Side-chain swaps in a nanobody against acyl carrier protein

The target is a bacterial acyl carrier protein: MSSVESVKIEVFSQISQQLENSSLIVTDDMPLIGGGSVLDSMKLVGLCLALEDKATEIGFDFDWTSDAAMSRSRSMFRTAGSLAAEFISQMESKI

The starting binder is a nanobody, numbered sequentially along its chain: DVQLVESGGGLVQPGGSLRLSCAASGFTISTNIMGWFRQAPGKEREFIGAIVVRRDMRFYAVSVKGRFTISRDNSKNTLYLQMNSLRPEDTAVYYCAAALKDPGTGYYEQYWGQGTLVTVSS

The two are predicted to dock like this:
């Protein structure tokens, strides 16, 4: 299993832990914001803080709050897949 | 025990202002995420805003951006919501919320207050 694939699995695990409905399965297309979202915005903040901690364990700083990150925020938070892709993109650019 | 007690709700005219308070006990707000939600009759609970207290980092829903401000007093373990330029559609029960990191799992668990009613009407 590649390190990229194991990181994606970990991001999906973090999302899964924020879900109130444990029967929901995290998929690439799962919406994280908007009317179909399974997370409220406070849970989304908690998720991002948990991802910061995971990134520190891996050896990089996950940026979700800077102006550059916020300009991508609609794309980044659209789905579970897009959040994982952003996390991995930052990991690959900063390690 | 985790407890959140909101106060400061009441009747206010459109264009007016109101400050809500949320007294927290059983945990320290300074190391946690605090937030405000509201629920109008017959509607789903709506996120208003949150603060990552240790970073003084605040987030707001588009519907209240520029009108509502979250603040806190760590020495009093109290969260505040300053509401300005109030409109009839702001009428709702306002809830304080806390997200506490579960040391066993590392994930955040939400706790809620009982709510305080804000009515905006002429």
């Amino acid at each position: 299993m590649s390190s990229v694939e194991s990181v994606k699995i970990e991001v999906f695990s973090q999302i899964s832990q924020q879900l109130e409905n444990s029967s929901l399965i995290v998929t690439d297309d799962m919406p994280l914001i908007g009317g179909g979202s399974v997370l409220d915005s406070m849970k989304l903040v908690g998720l991002c803080l948990a991802l910061e901690d995971k990134a520190t364990e891996i050896g990089f700083d996950f940026d979700w709050t800077s102006d550059a990150a916020m300009s991508r925020s609609r794309s980044m938070f659209r789905t579970a897949g897009s959040l994982a892709a952003e996390f991995i993109s930052q990991m690959e650019s900063k390690i | 025990d985790v407890q959140l007690v909101e106060s400061g709700g009441g009747l206010v005219q459109p264009g007016g202002s109101l400050r809500l308070s949320c007294a927290a006990s059983g945990f320290t707000i300074s190391t946690n995420i605090m937030g405000w939600f509201r629920q109008a009759p017959g509607k789903e609970r709506e996120f208003i805003g949150a603060i990552v207290v240790r970073r003084d980092m605040r987030f707001y829903a588009v519907s209240v951006k520029g009108r509502f401000t979250i603040s806190r007093d760590n020495s009093k373990n109290t969260l505040y919501l300053q509401m300005n330029s109030l409109r009839p559609e702001d009428t709702a029960v306002y809830y304080c919320a806390a997200a506490l990191k579960d040391p066993g799992t590392g994930y955040y668990e939400q706790y809620w207050g009982q709510g305080t009613l804000v009515t905006v009407s002429s």

All structures and binding effects described here come from computation, not from measurement.

Step 1 makes four swaps in the starting binder, which serves as the reference: R54Y, R55H and F59W in CDR2, and Y107D in CDR3. The variant is a far poorer predicted binder and is dropped. In the reference, R55 forms a salt bridge with target E52, F59 lies against target V45 and W64, and Y107 meets target Q14 and Q17, while R54 has no steady partner. The variant cannot be placed reliably, so the lost charge pair and the bulkier ring at 59 are only possible causes.

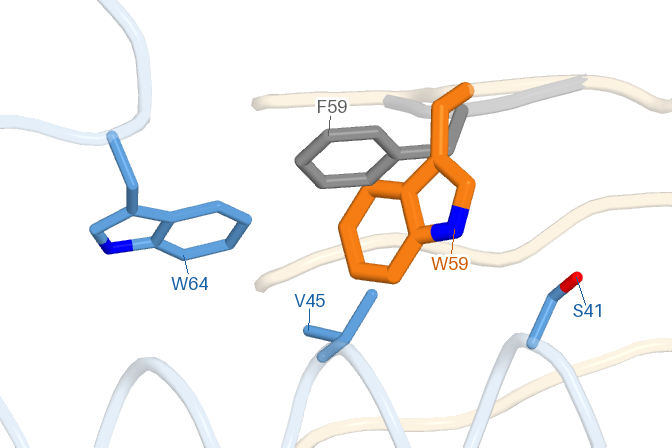
F59W is laid onto the earlier pose beside target S41, V45 and W64, with the old side chain gray, the new one orange and target residues blue. Dashes in these pictures mark polar contacts in a single prediction; the discussion ignores those that don't recur across predictions.

Step 2 combines R55S, M57L, A99V and Y107S, and is computed to be highly unfavorable. Serine can reproduce neither the charge of R55 nor the broad ring of Y107. The other swaps alter M57, which rests on target W64 and T65, and A99, which grazes target M42. No dependable pose emerges to show which change matters, and the reference stands.

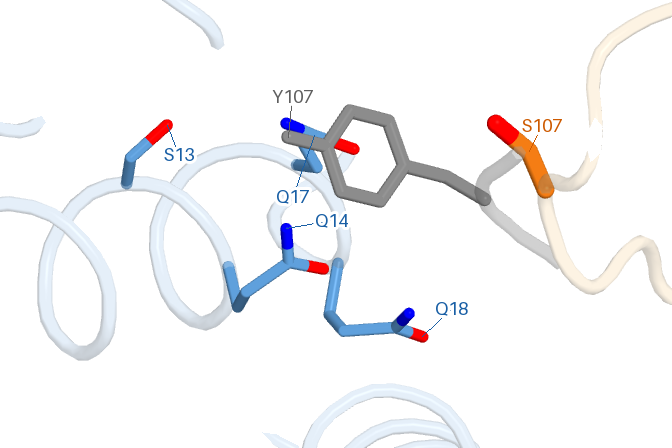
Y107S is shown with target S13, Q14, Q17 and Q18.

Step 3 tries Y107W alone, which is predicted to be harmless but brings no gain. The tyrosine touches target Q14 and Q17, whereas the tryptophan lies against Q17 and hydrogen-bonds to its backbone. Binder Y108 also loses contact with target L49. The new bond may simply offset the lost packing, and tyrosine stays.

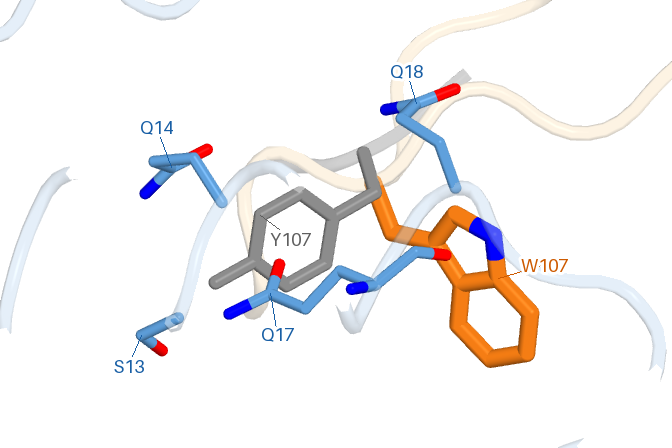
Y107W appears beside target S13, Q14, Q17 and Q18.

Step 4, L100K in CDR3, is about level with the reference by the score. Neither side chain has a steady partner on the target, which probably explains why a charge is tolerated here. Nearby, the backbone of binder G106 gains a hydrogen bond to target Q18, while binder Y107 and Y108 release target Q14 and L49, respectively. The swap is not kept.

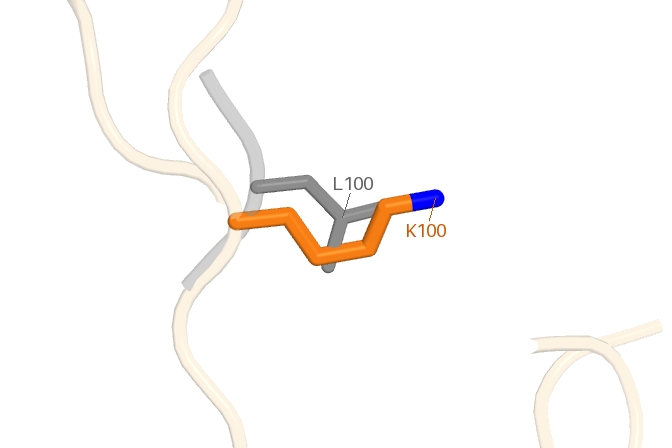
L100K is shown with no target residue close enough to draw.

Step 5 introduces M34F and G35I in CDR1, along with R55K and Q110K. The set is predicted to destabilize the complex greatly and is discarded. In the reference, M34 and G35 just reach target M42, and Q110 in CDR3 hydrogen-bonds to target D40 while leaning on target K43. Larger CDR1 residues might crowd the methionine or disturb the nanobody's fold, but without a credible pose the four effects cannot be separated.

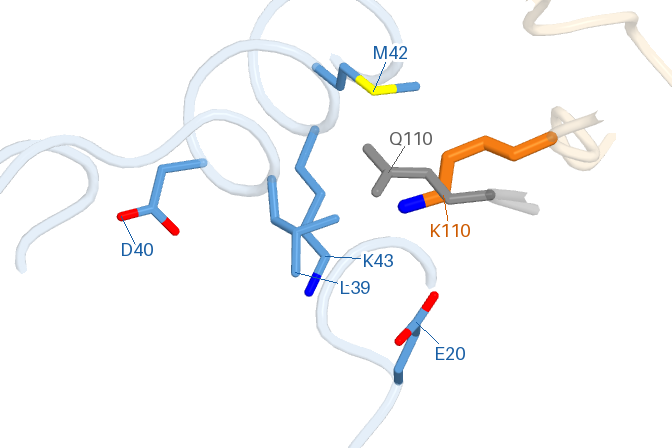
Q110K is drawn among target E20, D40, M42 and K43.

Step 6 makes the single swap Q110R, and the result is superior by the score. The hydrogen bond to target D40 becomes a salt bridge, and the long side chain lies along target M42 and K43. Pairing with the acid appears to outweigh both the nearby positive charge of target K43 and several losses elsewhere: binder K101 gives up its salt bridge to target D53, Y107 its contact with target Q14, and Y108 its contact with target G46. This variant becomes the reference.

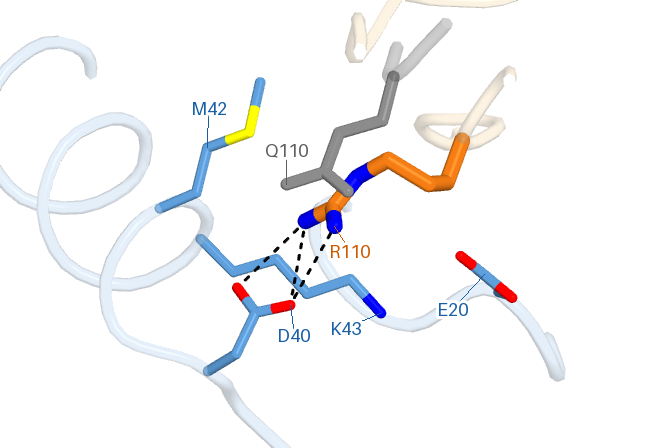
Q110R is shown with target E20, D40, M42 and K43.

Step 7 applies R55M, A99S, G106D and R110T, giving a poorer predicted binder that is not kept. M55 only brushes target L49, with no salt bridge to target E52, and T110 trades the salt bridge with target D40 for hydrogen bonds to target E20. D106 settles against target Q17, while S99 makes only glancing contacts. The new interactions seem too little to replace two charge pairs.

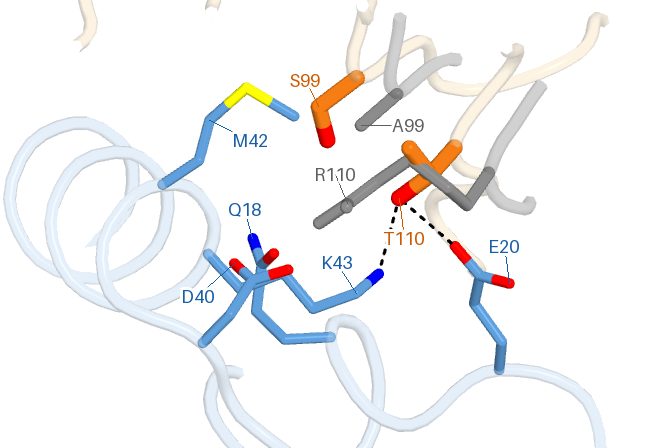
R110T and A99S appear with target Q18, E20, D40, M42 and K43.

Step 8, with R55K, M57L, K101Q and Y107T, is computed to be unfavorable. K55 preserves the salt bridge to target E52, and L57 sits more fully against target W64 and T65. In CDR3, however, Q101 loses the hydrogen bond that lysine makes to target Q17, and T107 retains Q17 but not the tyrosine's contacts with target S16 and S22. Binder F47 and R110 also slip off target M42 and K43, respectively. These losses plausibly explain the result, and the reference is unchanged.

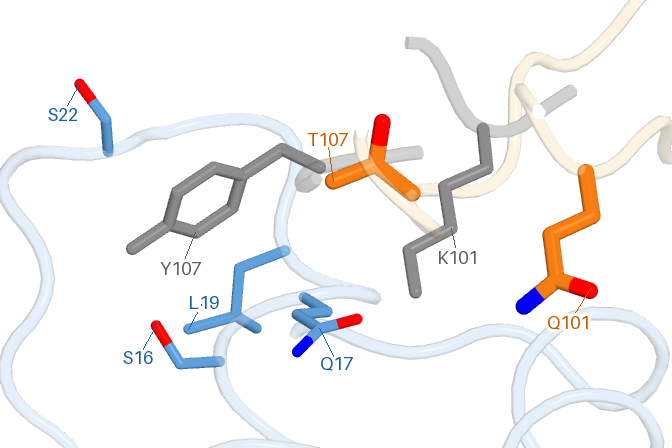
Y107T and K101Q are drawn near target S16, Q17, L19 and S22.

Step 9 brings together I33T, G35A, R55G and R110N, and is far inferior by the score. In the reference, I33 in CDR1 covers a hydrophobic patch formed by target M42, V45 and L49. Threonine is smaller and more polar, and both salt-bridging arginines disappear at the same time. Any of these changes could be costly, but the variant has no trustworthy pose to inspect and is set aside.

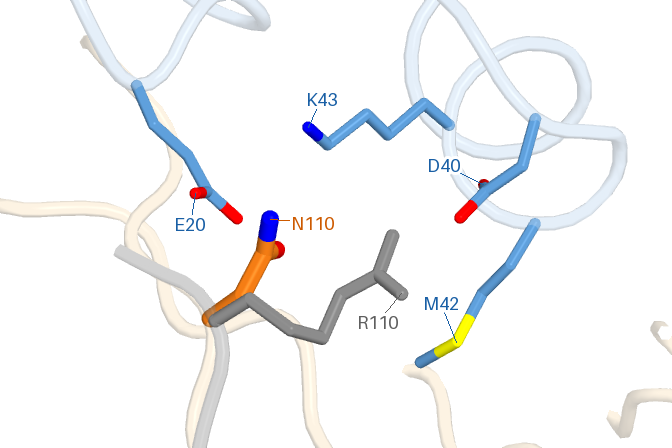
R110N is laid onto the earlier pose near target E20, D40, M42 and K43.

Step 10 tests G35Y by itself, and it is predicted to be very harmful. Glycine makes only faint contact with target M42, and the tyrosine variant cannot be positioned with confidence. A likely reading is that the absence of a side chain leaves room for the methionine, so a position can matter while touching very little. Glycine stays.

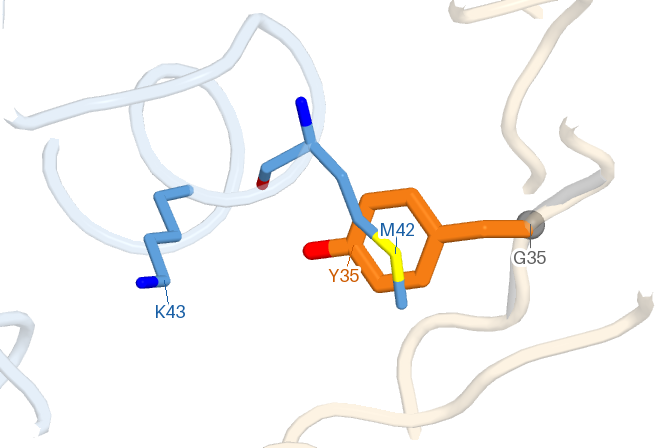
G35Y is laid onto the earlier pose beside target M42 and K43.

Step 11 makes the swaps R54S, M57L, A99L and Y108K, which together are predicted to stabilize the complex. Where alanine hardly reaches target M42, L99 packs against both M42 and K43. K108 exchanges the tyrosine's contacts with target Q17 and Q18 for a backbone hydrogen bond with target K43. Position 54 still has no steady partner, and 57 remains marginal.

Elsewhere in CDR3, K101 regains its salt bridge to target D53, and Y107 leaves target Q17 for a backbone hydrogen bond with target Q18 and packing against target G46. R110 no longer rests on target M42. Fuller hydrophobic cover by leucine and the rearranged loop contacts are reasonable explanations, although no single swap can take the credit. All four enter the new reference.

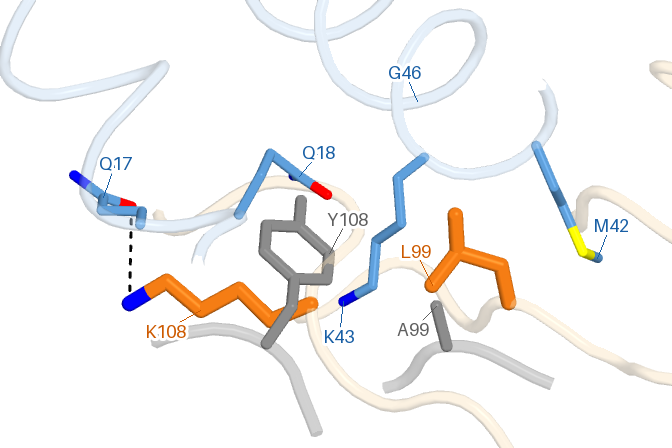
Y108K and A99L are shown with target Q17, Q18, M42, K43 and G46.

Step 12 reverses one of them with L57M and is computed to be neutral. Either residue only skims target T65, which suggests that the preceding gain comes from among the other three swaps. L57 is retained.

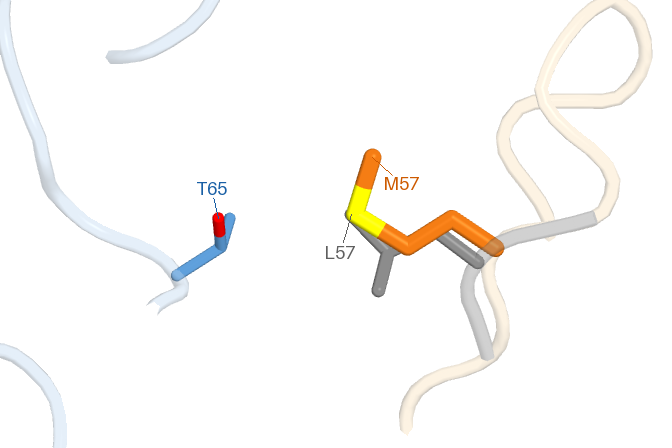
L57M appears beside target T65.

Step 13 combines I33V, L57Y, L99V and R110K, producing a much poorer predicted binder. The shorter valines still meet target M42, but V33 loses target L49 and V99 loses target K43. K110 pairs only with target D40, whereas arginine in the current reference bridges both E20 and D40. Binder F47 also leaves target M42. Y57 gains packing on target T65 and M70, yet the small losses from chemically similar swaps apparently add up to more, and the variant is dropped.

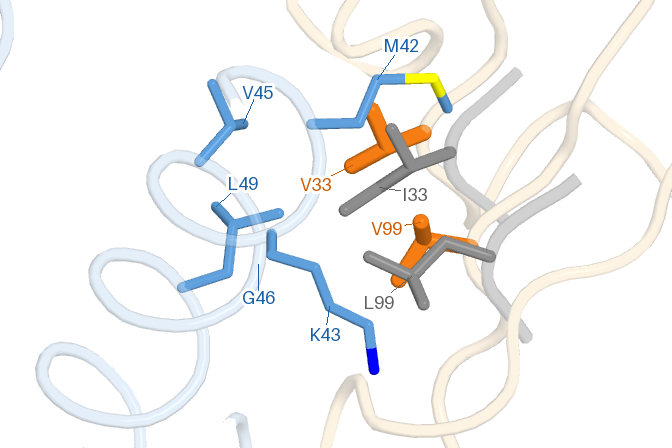
I33V and L99V are drawn with target M42, K43, V45, G46 and L49.

Step 14 introduces I33F, F59E, L99I and K108N, and is computed to be strongly unfavorable. F59E puts a charge where a ring lies against target V45 and W64, while I33F and L99I reshape two side chains around target M42. K108N alters the residue bonded to target K43. Poor hydrophobic fit is plausible, though no reliable pose confirms it, and the reference holds.

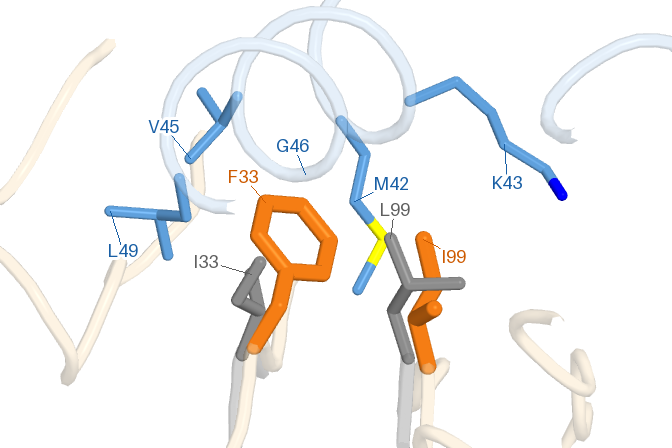
I33F and L99I are laid onto the earlier pose near target M42, K43, V45 and L49.

Step 15, R110S alone, is predicted to destabilize the complex severely. Short, uncharged serine loses the salt bridges to target E20 and D40 and scarcely reaches target K43. Binder F47 loses its contact with target M42, and K108 its hydrogen bond to target K43. This isolates the importance of the arginine, which seems to support neighboring contacts as well as its own, and R110 stays.

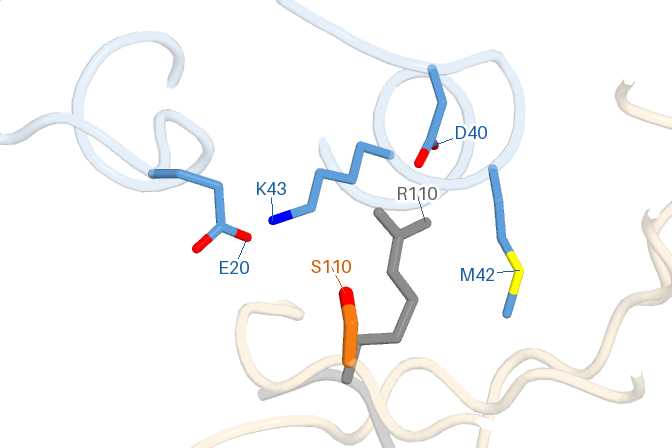
R110S is shown among target E20, D40, M42 and K43.

Step 16 applies M34L, F59T, A97L and R110Y, and is greatly inferior by the score. It removes the charge facing target E20 and D40 and the ring against target V45 and W64. It also alters M34 and enlarges A97, both next to target M42. The modelled placement is too uncertain to reveal new contacts, although the result agrees with the cost of losing R110 alone. None of the swaps is kept.

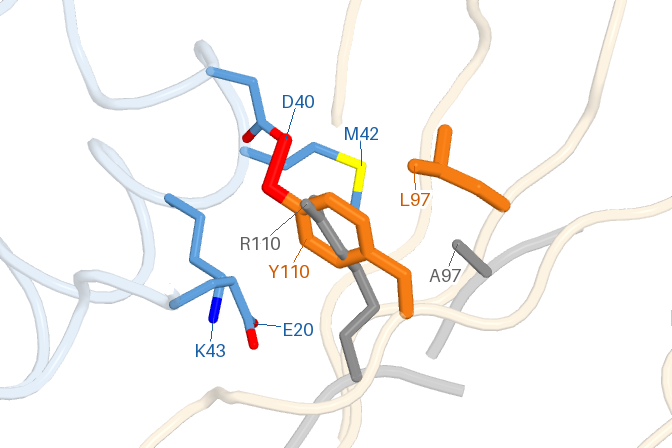
R110Y and A97L are laid onto the earlier pose beside target E20, D40, M42 and K43.

Step 17 makes the swaps I33T, L57G, A98K and T105N, which are predicted to be very harmful together. T33 keeps only a light touch on target L49, K98 finds no steady partner, and G57 and N105 remain peripheral. The binder shifts, gaining contacts from F47, V52 and S54 to target V45, W64 and E52, respectively. In exchange, F37 leaves target D40, A97 leaves target M42, and the R55 salt bridge breaks. Weaker anchoring at 33 may contribute, and the reference is retained.

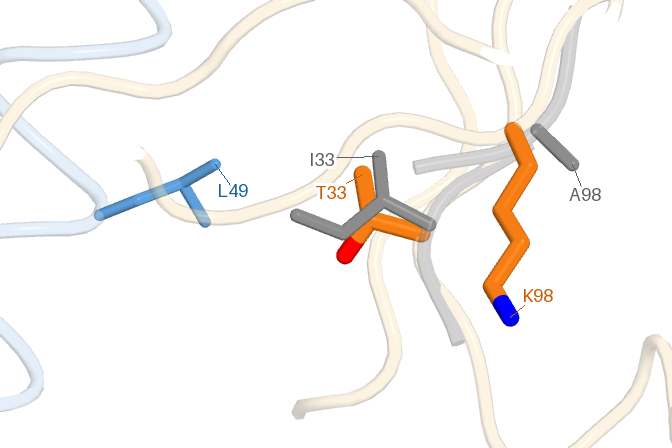
I33T and A98K appear with target L49, with the old binder laid onto the new pose.

Step 18 tries V52M in CDR2, and the variant is a far poorer predicted binder. Both residues rest against target L49, so the contacts do not explain the difference. Valine stays.

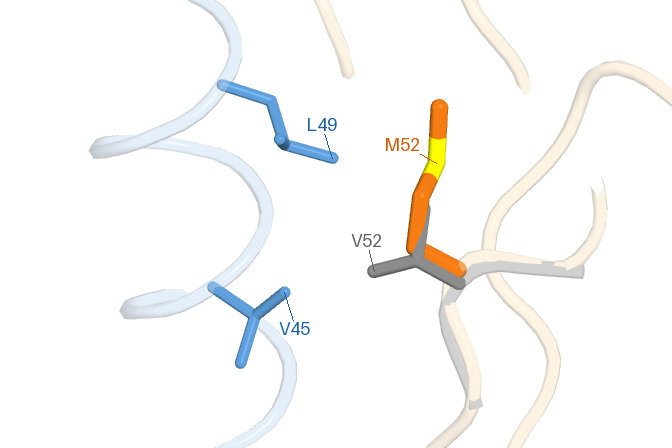
V52M is shown beside target V45 and L49.

The best design overall is the reference from step 11, carrying R54S, M57L, A99L, Y108K and Q110R. It is far superior to the start by the score, and its interface is predicted with moderate confidence. Its sequence is: DVQLVESGGGLVQPGGSLRLSCAASGFTISTNIMGWFRQAPGKEREFIGAIVVSRDLRFYAVSVKGRFTISRDNSKNTLYLQMNSLRPEDTAVYYCAALLKDPGTGYKERYWGQGTLVTVSS

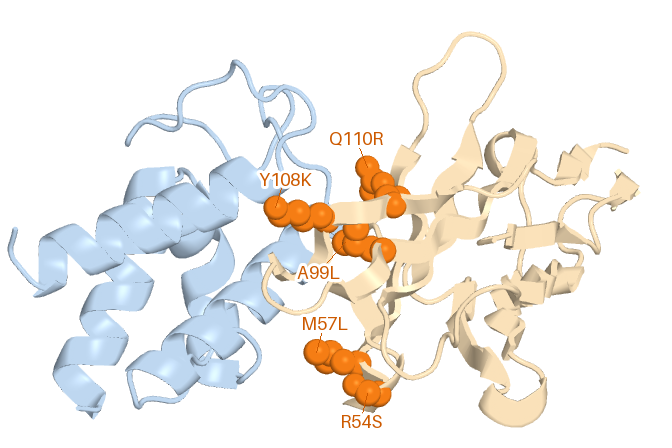
The whole final complex has the target in pale blue and the binder in pale orange, with side chains that differ from the start as orange spheres.

The predictions favor a binder that fits hydrophobic side chains around the target helix bearing M42, V45 and L49. Binder I33, A97, L99 and the framework residues F37 and F47 surround target M42, while V52, F59 and Y107 extend the cover across target V45, G46, L49 and W64. Around this patch, positive binder residues meet target acids: R55 pairs with E52, K101 with D53, and R110 with E20 and D40.

Single swaps most clearly support arginine at binder position 110, glycine at 35 and valine at 52. They also show tolerance for lysine at 100, either leucine or methionine at 57, and either tyrosine or tryptophan at 107. The predictions argue against a short neutral residue at 110, a large ring at 35 and methionine at 52. With less certainty, because the swaps come in groups, they also favor avoiding smaller side chains at 33 and 99, polar ones at 33 and 59, and loss of the positive charge at 55.